The target was a small peptidoglycan-associated lipoprotein from Pontibacillus, or possibly one domain of it.

Target sequence: MLKGWLPLVIIFVLMTGSCSPKEASTLNVYEMNPADYSVFLYSEESKIELEENYIDAILELRLSNPEKLGNISLTKSSIFSKETNHPSISHYPALVIQKNGQTLATMTGQKRKNDIFTLLQDTITYK

The site centered on a helical stretch where nonpolar side chains lay among acidic ones, bordered by loops and strands. The binder, an 80-residue miniprotein, faced it with its first and third helices.

Starting binder: MLSKKYKRFLKKLLRKVKRFVEKKAKKASDNGSPDSNSSLSKAEQRLKRIDKYIDSDRPDNFDEVLKLIFEVLEEAFKAS

Backbone model:
Amino acid sequence: MLKGWLPLVIIFVLMTGSCSPKEASTLNVYEMNPADYSVFLYSEESKIELEENYIDAILELRLSNPEKLGNISLTKSSIFSKETNHPSISHYPALVIQKNGQTLATMTGQKRKNDIFTLLQDTITYK
Amino acid sequence: MLSKKYKRFLKKLLRKVKRFVEKKAKKASDNGSPDSNSSLSKAEQRLKRIDKYIDSDRPDNFDEVLKLIFEVLEEAFKAS
Repeated sequence: MLKGWLPLVIIFVLMTGSCSPKEASTLNVYEMNPADYSVFLYSEESKIELEENYIDAILELRLSNPEKLGNISLTKSSIFSKETNHPSISHYPALVIQKNGQTLATMTGQKRKNDIFTLLQDTITYK
Repeated sequence: MLSKKYKRFLKKLLRKVKRFVEKKAKKASDNGSPDSNSSLSKAEQRLKRIDKYIDSDRPDNFDEVLKLIFEVLEEAFKAS
């Protein structure tokens, strides 16, 4: 008795398979460039409470490093999740720190501001 | 999309930048740096306008306010 279920299963399998974290979804991307690093914050839809600690930690990073980081400009755009170049990321929000095209650190999900700040400070050096 | 949550968070960030600008403005006044003090006074005026903007009923102001807050922060760094 699969008559009612077969079309739904086929549509589901054809669209995404069983891997829901790899859905093609629209992400908001905040990009900042402290010194010669690139910091990306990817988020699914605007749920501010999940992003707050990440943005707060980035602001605190700038406040605590007045001369060494240079200017931080904030840029926002939208991309599809397939375009992140980070196929292993399955949870959002997602912070990615890069230098010269190489990923140095990642952090995903709901985190405490101080944990995010510590990662940023330890990864982004002015030396 | 609750404007109360967005407003509370943006005000939190604004207060951190405001405190920083006020500290630098006090240092510039104590050191007799008139050019730096003038630039920091402009940053303080921008912060007041941002505060009013956060309280406005305009939709879609979260990302614009966030961008403005970081811009004022960088202006304050350049003033020293």

All structures and all gains or losses in binding were computed, and none was checked by experiment. At each step, swaps were made in the running best and the variant was compared with it.

## Step 1: K5R/K67L

Binder Lys5 formed a salt bridge with target Glu49, while Lys67 only grazed target Leu74. The variant came out ahead in the prediction and became the running best. Arg5 lay against Glu49 and paired with target Glu52, and Leu67 packed against target Leu74 and Thr75. Arginine's reach and leucine's nonpolar surface may both have helped.

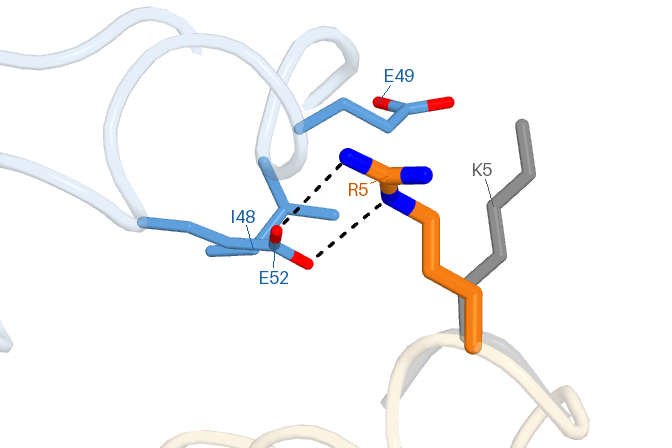
K5R beside target Ile48, Glu49 and Glu52, with the old side chain gray, the new one orange and target residues blue. Only one of the repeated predictions is pictured each time, with dashes for its possible hydrogen bonds; a bond that most other predictions lack is treated as absent in the text.

## Step 2: D63F/L66T/F70W/E74R

Binder Asp63 bonded to target Tyr30 and Lys76. Leu66 and Phe70 covered a nonpolar patch including target Ile55, Leu59 and Leu74, and Glu74 touched target Ile72. The calculation strongly disfavored the variant, and no reliable binding arrangement emerged. Changing so much of the third helix may have spoiled its fit.

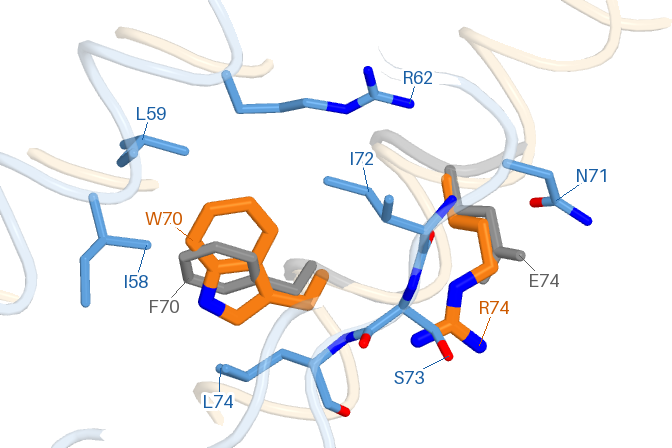
E74R and F70W, overlaid on the earlier pose, near target Ile58, Leu59, Arg62, Ile72 and Leu74.

## Step 3: F9Y/F70Y

Binder Phe9 rested on target Glu52 and Ile55, and Phe70 on target Ile58, Leu59 and Leu74. Predicted affinity was much lower. Tyr9 gained hydrogen bonds to target Asp56 and the Glu52 backbone, but Tyr70 lost Ile58, and binder Lys16 lost its salt bridge to Asp56. The added hydroxyls may have disturbed more than they contributed.

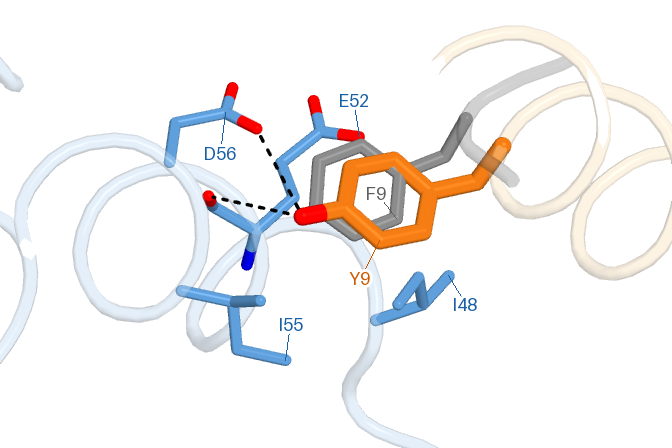
F9Y with target Ile48, Glu52, Ile55 and Asp56.

## Step 4: F9K/L66W/E74W/K78N

Binder Phe9 and Leu66 both touched target Ile55, Glu74 met target Ile72, and Lys78 brushed target Asn71. By the model, this variant was far less likely to bind, and its placement was uncertain. A charge beside Ile55 or crowding by the tryptophans could have been responsible.

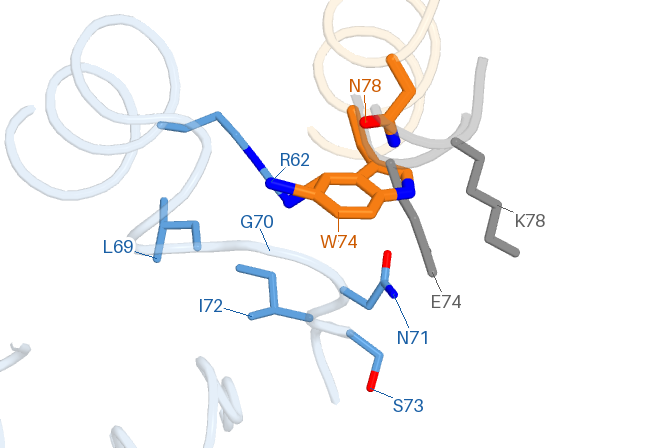
E74W and K78N near target Arg62, Asn71 and Ile72.

## Step 5: L13I/D63H/F70H/K78L

Binder Leu13 touched target Leu59, Asp63 paired with target Lys76, Phe70 covered the nonpolar patch, and Lys78 skimmed target Asn71. The prediction was essentially unchanged, so the running best stayed. Ile13 kept Leu59, and Leu78 settled against Asn71. His63 hydrogen-bonded to target Asn28, Tyr30 and Glu51, and His70 to the target Ile72 backbone. These bonds perhaps offset the lost salt bridge and reduced packing.

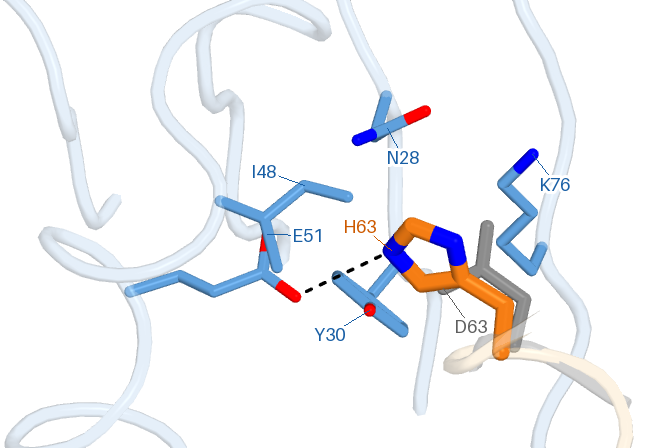
D63H among target Asn28, Tyr30, Ile48, Glu51 and Lys76.

## Step 6: D63W/L66F/K78T

Binder Asp63 engaged target Tyr30 and Lys76, Leu66 touched target Tyr30, Ile55 and Leu74, and Lys78 hardly reached target Asn71. The predicted effect was negative. Trp63 kept a hydrogen bond to Tyr30 but gave up Lys76, Phe66 lost Tyr30, and Thr78 remained peripheral. Binder Phe62 and Phe70 also lost packing, suggesting that the larger rings displaced their neighbors.

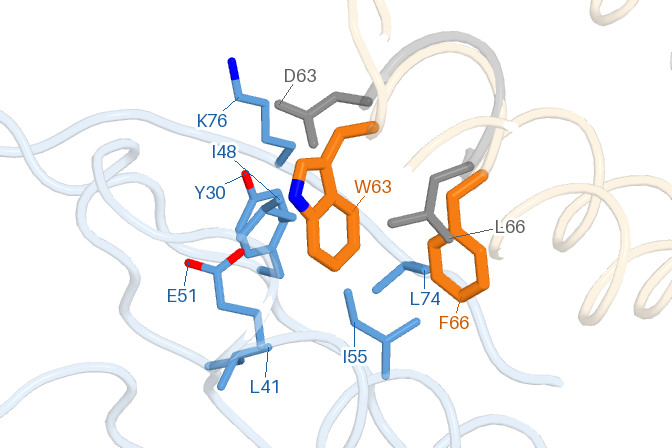
D63W and L66F with target Tyr30, Leu41, Ile55, Leu74 and Lys76.

## Step 7: F62Y/F77I/K78Q

Binder Phe62 lay on target Ile48 and Ile55, Phe77 on target Arg62 and Pro66, and Lys78 just reached target Asn71. The calculation favored this variant, and all three swaps were carried forward. Tyr62 kept Ile48 and added a hydrogen bond to target Glu51, while Ile77 and Gln78 matched their predecessors' contacts. Binder Phe70 also gained target Ile55. The hydroxyl was a plausible contributor, though it was not tested alone.

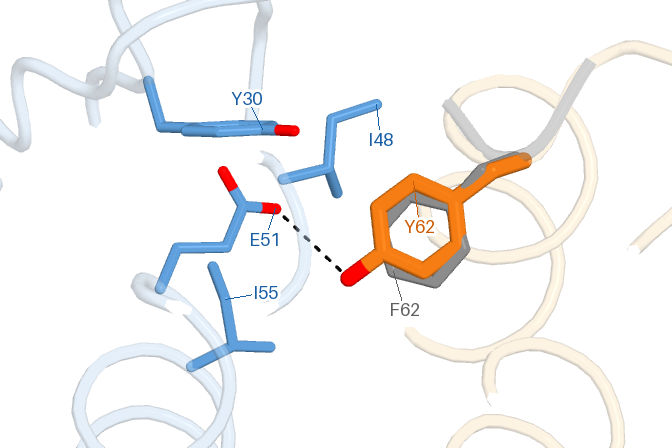
F62Y beside target Tyr30, Ile48, Glu51 and Ile55.

## Step 8: Y6F/E74W

Binder Tyr6 touched target Ile48 and hydrogen-bonded to target Glu49. In the running best, Glu74 bridged to target Arg62 and bonded to the target Ile72 backbone. The variant fell far behind in the prediction, with no dependable pose. Both swaps removed polar groups that had partners, a possible cause.

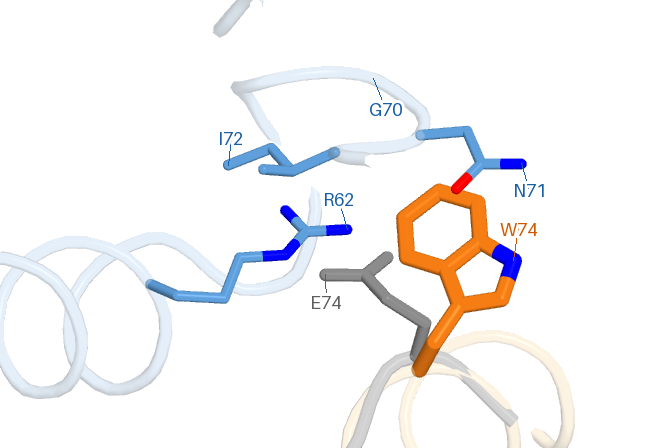
E74W, overlaid on the earlier pose, near target Arg62, Gly70, Asn71 and Ile72.

## Step 9: L13F/L73Y

Binder Leu13 packed against target Asp56 and Leu59, and Leu73 against target Arg62 and Leu63. The predicted effect was strongly negative. Phe13 kept only Leu59, while Tyr73 added a hydrogen bond to the Arg62 backbone. Binder Val17, Leu66 and Phe70 each lost packing, as though the rings had propped the helices away from the surface.

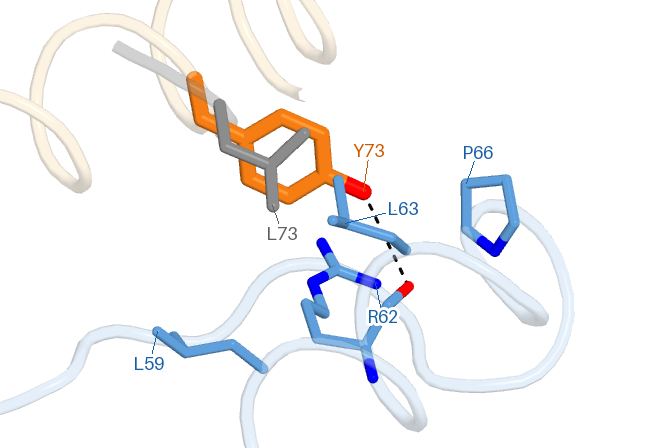
L73Y with target Leu59, Arg62, Leu63 and Pro66.

## Step 10: F9Y/K12H/L66I/Q78Y

Binder Phe9 and Leu66 shared target Ile55, Lys12 paired with target Asp56, and Gln78 grazed target Asn71. Predicted affinity was about level, and the swaps were not kept. Tyr9 lost Ile55 and Ile66 made only faint contact, but His12 hydrogen-bonded to Asp56 and Tyr78 to the backbone of target Gly70 and Asn71. Gains and losses may have canceled. Tyr9 was thus tolerable in this combination, which cast more suspicion on Tyr70 in step 3.

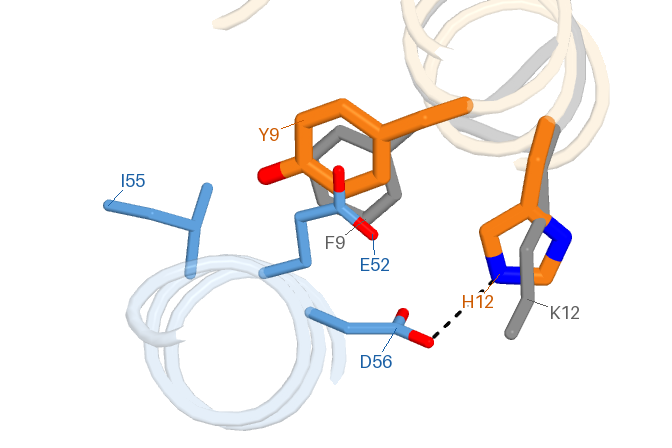
F9Y and K12H beside target Glu52, Ile55 and Asp56.

## Step 11: F9T/K16Y/F70Y/E74D

Binder Phe9 and Phe70 covered target Ile55, Lys16 bridged target Asp56 and Glu60, and Glu74 paired with target Arg62. The variant was heavily disfavored by the calculation and could not be placed with confidence. Packing and charge pairing probably suffered together, since tyrosine lacks lysine's charge and aspartate lacks glutamate's reach.

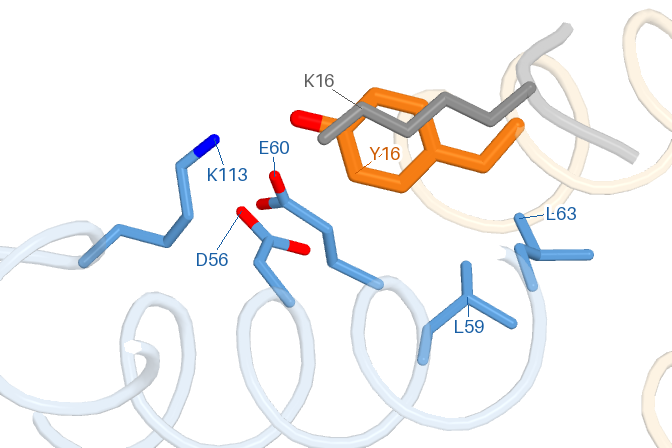
K16Y near target Asp56, Leu59, Glu60, Leu63 and Lys113.

## Step 12: K12R/F20H/F70L/L73V

Binder Lys12 paired with target Asp56, Phe20 lay on target Leu63 and Pro66, Phe70 spanned the nonpolar patch, and Leu73 met target Arg62 and Leu63. This combination came out behind in the prediction. Arg12 preserved the salt bridge, but His20 lost Pro66, Leu70 reached only target Leu74, and Val73 traded Arg62 for target Leu59. Thinner nonpolar coverage was a likely cause.

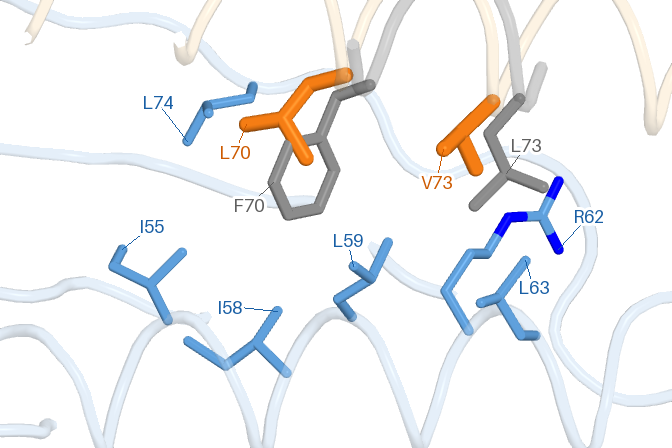
F70L and L73V with target Ile55, Ile58, Leu59, Arg62, Leu63 and Leu74.

## Step 13: Y6F/L13Y/L67E/L73M

Binder Tyr6 bonded to target Glu49, Leu13 touched target Asp56 and Leu59, Leu67 touched target Leu74 and Lys76, and Leu73 met target Arg62 and Leu63. The model rated the variant less likely to bind. Tyr13 and Met73 added contacts, but Phe6 lost the hydrogen bond and Glu67 scarcely reached the target. Binder Phe9 also left target Ile55, perhaps crowded by Tyr13.

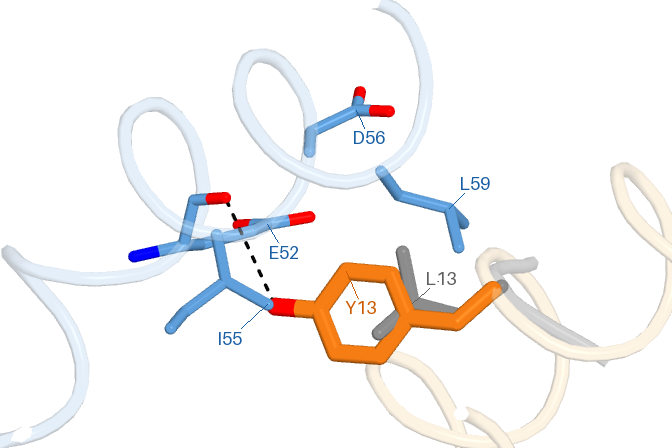
L13Y beside target Glu52, Ile55, Asp56 and Leu59.

## Step 14: L67A/L73Y/E74A

Binder Leu67 rested on target Leu74 and Lys76, while Leu73 packed against target Arg62 and Glu74 paired with it. Predicted affinity was far lower. Tyr73 again bonded to the Arg62 backbone, but both alanines were nearly out of reach of the target. That bond apparently could not make up for the lost packing and salt bridge.

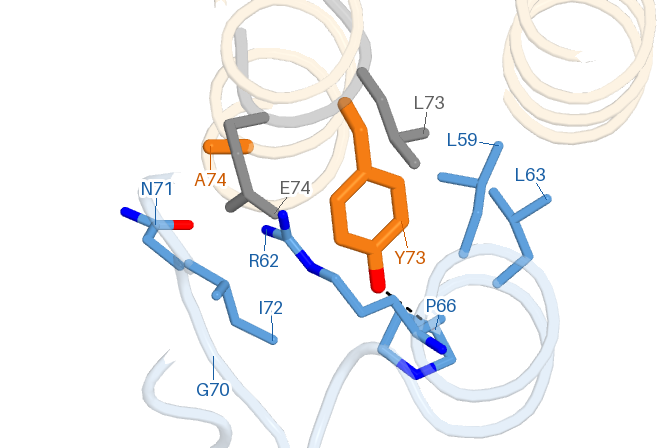
L73Y and E74A near target Leu59, Arg62, Leu63, Asn71 and Ile72.

## Step 15: F9H/Y62F/F70M

Binder Phe9 touched target Glu52 and Ile55, Tyr62 engaged target Ile48 and Glu51, and Phe70 covered target Ile55, Ile58, Leu59 and Leu74. The calculation disfavored these swaps. His9 bonded to target Asp56, while binder Lys16 lost its salt bridge there. Phe62 exchanged Ile48 and Glu51 for Ile55, and Met70 kept only the leucines. Methionine may have been a poor substitute for a flat ring.

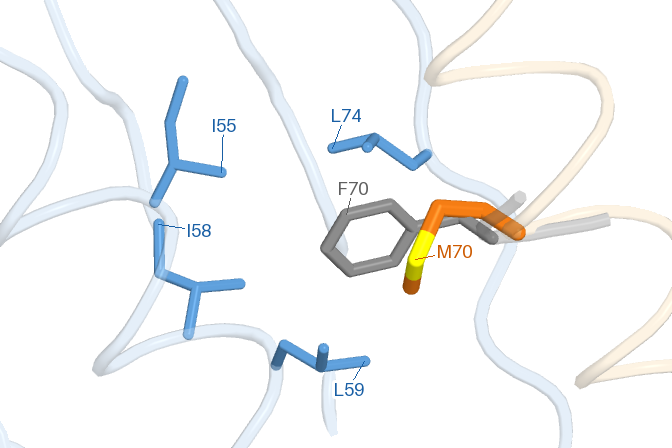
F70M with target Ile55, Ile58, Leu59 and Leu74.

## Step 16: L13F/Y62W/E74R

Binder Leu13 lay on target Asp56 and Leu59, Tyr62 bonded to target Glu51, and Glu74 paired with target Arg62. The variant finished far behind in the prediction. Trp62 bonded to the target Ser46 backbone instead, and Arg74 to target Asn71, leaving the salt bridge broken. Phe13 reached target Ile55, while binder Val17, Leu66 and Phe70 lost the same contacts as in step 9. This hinted at crowding by Phe13, possibly compounded by like charges near Arg62.

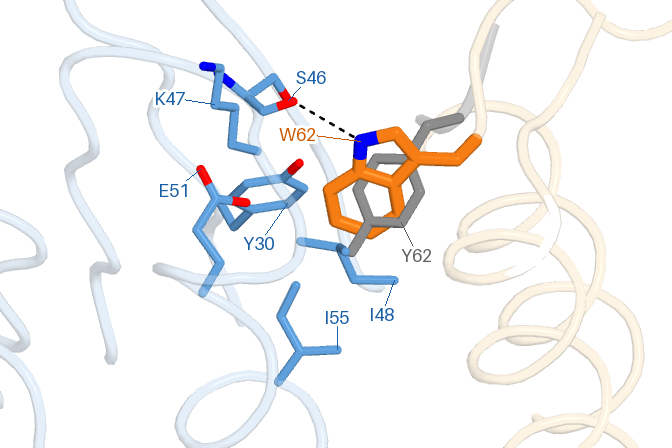
Y62W among target Tyr30, Ser46, Ile48, Glu51 and Ile55.

## Step 17: F70L/E74Q/I77E

Binder Phe70 covered the nonpolar patch, Glu74 paired with target Arg62, and Ile77 touched Arg62 and target Pro66. By the model, binding was much less likely. Leu70 again held only target Leu74, and Gln74 touched only target Ser73. Glu77 took over the salt bridge but lost the packing. Relocating the charge seemingly could not compensate for so much lost nonpolar contact.

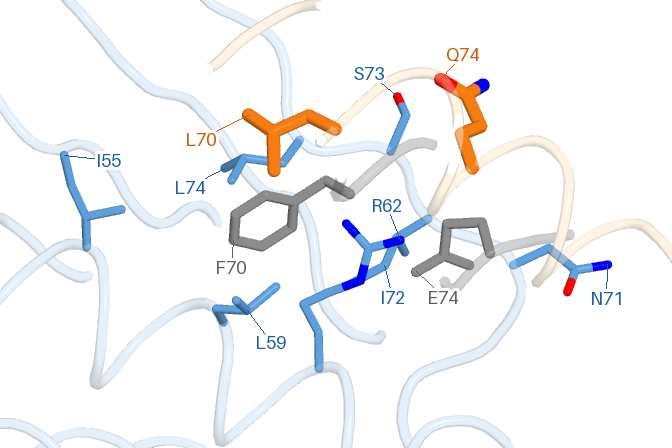
F70L and E74Q near target Ile55, Leu59, Arg62, Ser73 and Leu74.

## Step 18: Y6R/R58L/L73A

Binder Tyr6 engaged target Ile48 and Glu49, Arg58 sat in a loop without lasting target contact, and Leu73 touched target Arg62 and Leu63. The predicted effect was neutral, leaving the running best in place. Arg6 and Ala73 made only glancing contact, and Leu58 had no steady partner. The contacts did not explain this tolerance, but it suggested that neither Tyr6 nor Leu73 was indispensable.

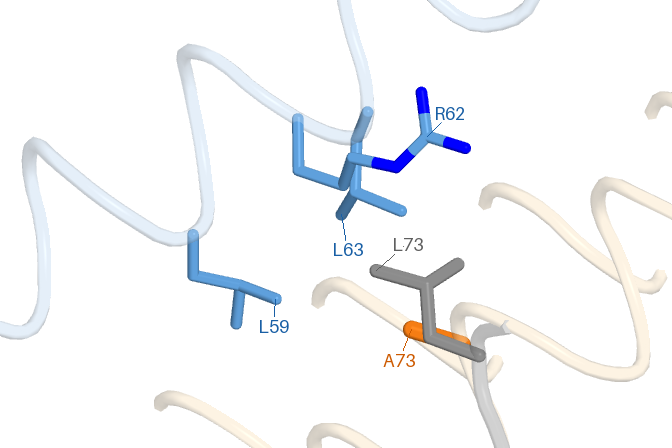
L73A beside target Leu59, Arg62 and Leu63.

## Step 19: M1S/K24R/N37V/D51R

Binder Met1, Lys24 in the first helix, and Asn37 and Asp51 in the second all lacked steady target contact. Predicted affinity was higher, and the variant became the running best. Arg24 packed against target Pro66 and formed a salt bridge with target Glu67, while the other new residues still had no stable partners. Extending the interface was a plausible reason, although indirect effects of the other swaps could not be excluded.

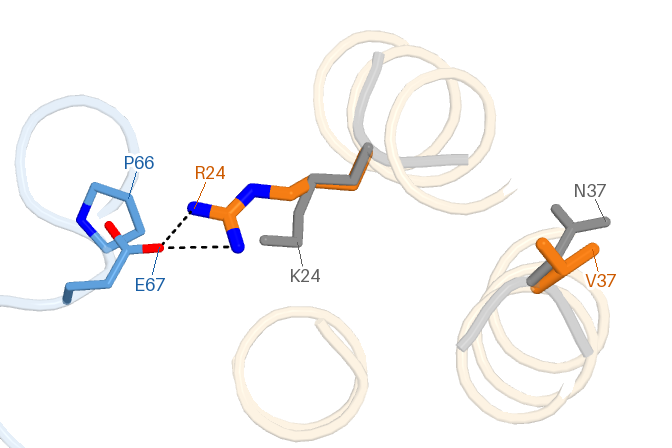
K24R and N37V, shown with target Pro66 and Glu67.

## The resulting design

The best design overall combined the swaps of steps 1, 7 and 19. It came out far ahead of the start in the prediction, with a confidently modelled interface.

Final binder: SLSKRYKRFLKKLLRKVKRFVEKRAKKASDNGSPDSVSSLSKAEQRLKRIRKYIDSDRPDNYDEVLLLIFEVLEEAIQAS

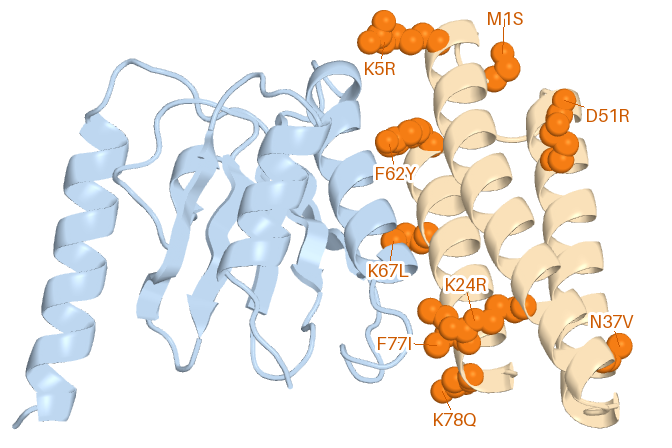
The final complex, with the target pale blue, the binder pale orange and side chains differing from the start as orange spheres.

## What this target wanted

The predictions favored a nonpolar center over target Ile55, Ile58, Leu59 and Leu74, supplied by binder Phe9, Leu13, Val17, Leu66, Leu67 and Phe70. Binder Phe20, Leu73 and Ile77 extended it toward target Leu63 and Pro66. Phenylalanine gave the broadest coverage at position 70, where histidine was the only replacement found in a variant that held level.

Around this center, the favored designs matched the target's charges. Binder Arg5, Lys12, Lys16 and Arg24 met target Glu52, Asp56, Glu60 and Glu67, while binder Asp63 and Glu74 met target Lys76 and Arg62. Binder Tyr62 combined packing on target Ile48 with a hydrogen bond to target Glu51.

The predictions argued most consistently against replacing binder Glu74, since every such variant fell far behind. They also disfavored variants with aromatic rings at binder positions 13, 66 or 73, or with tryptophan at 62 or 63. Because swaps always came in groups, these preferences remained inferences. Overall, the calculation favored preserving the center's fit and adding complementary contacts at its rim.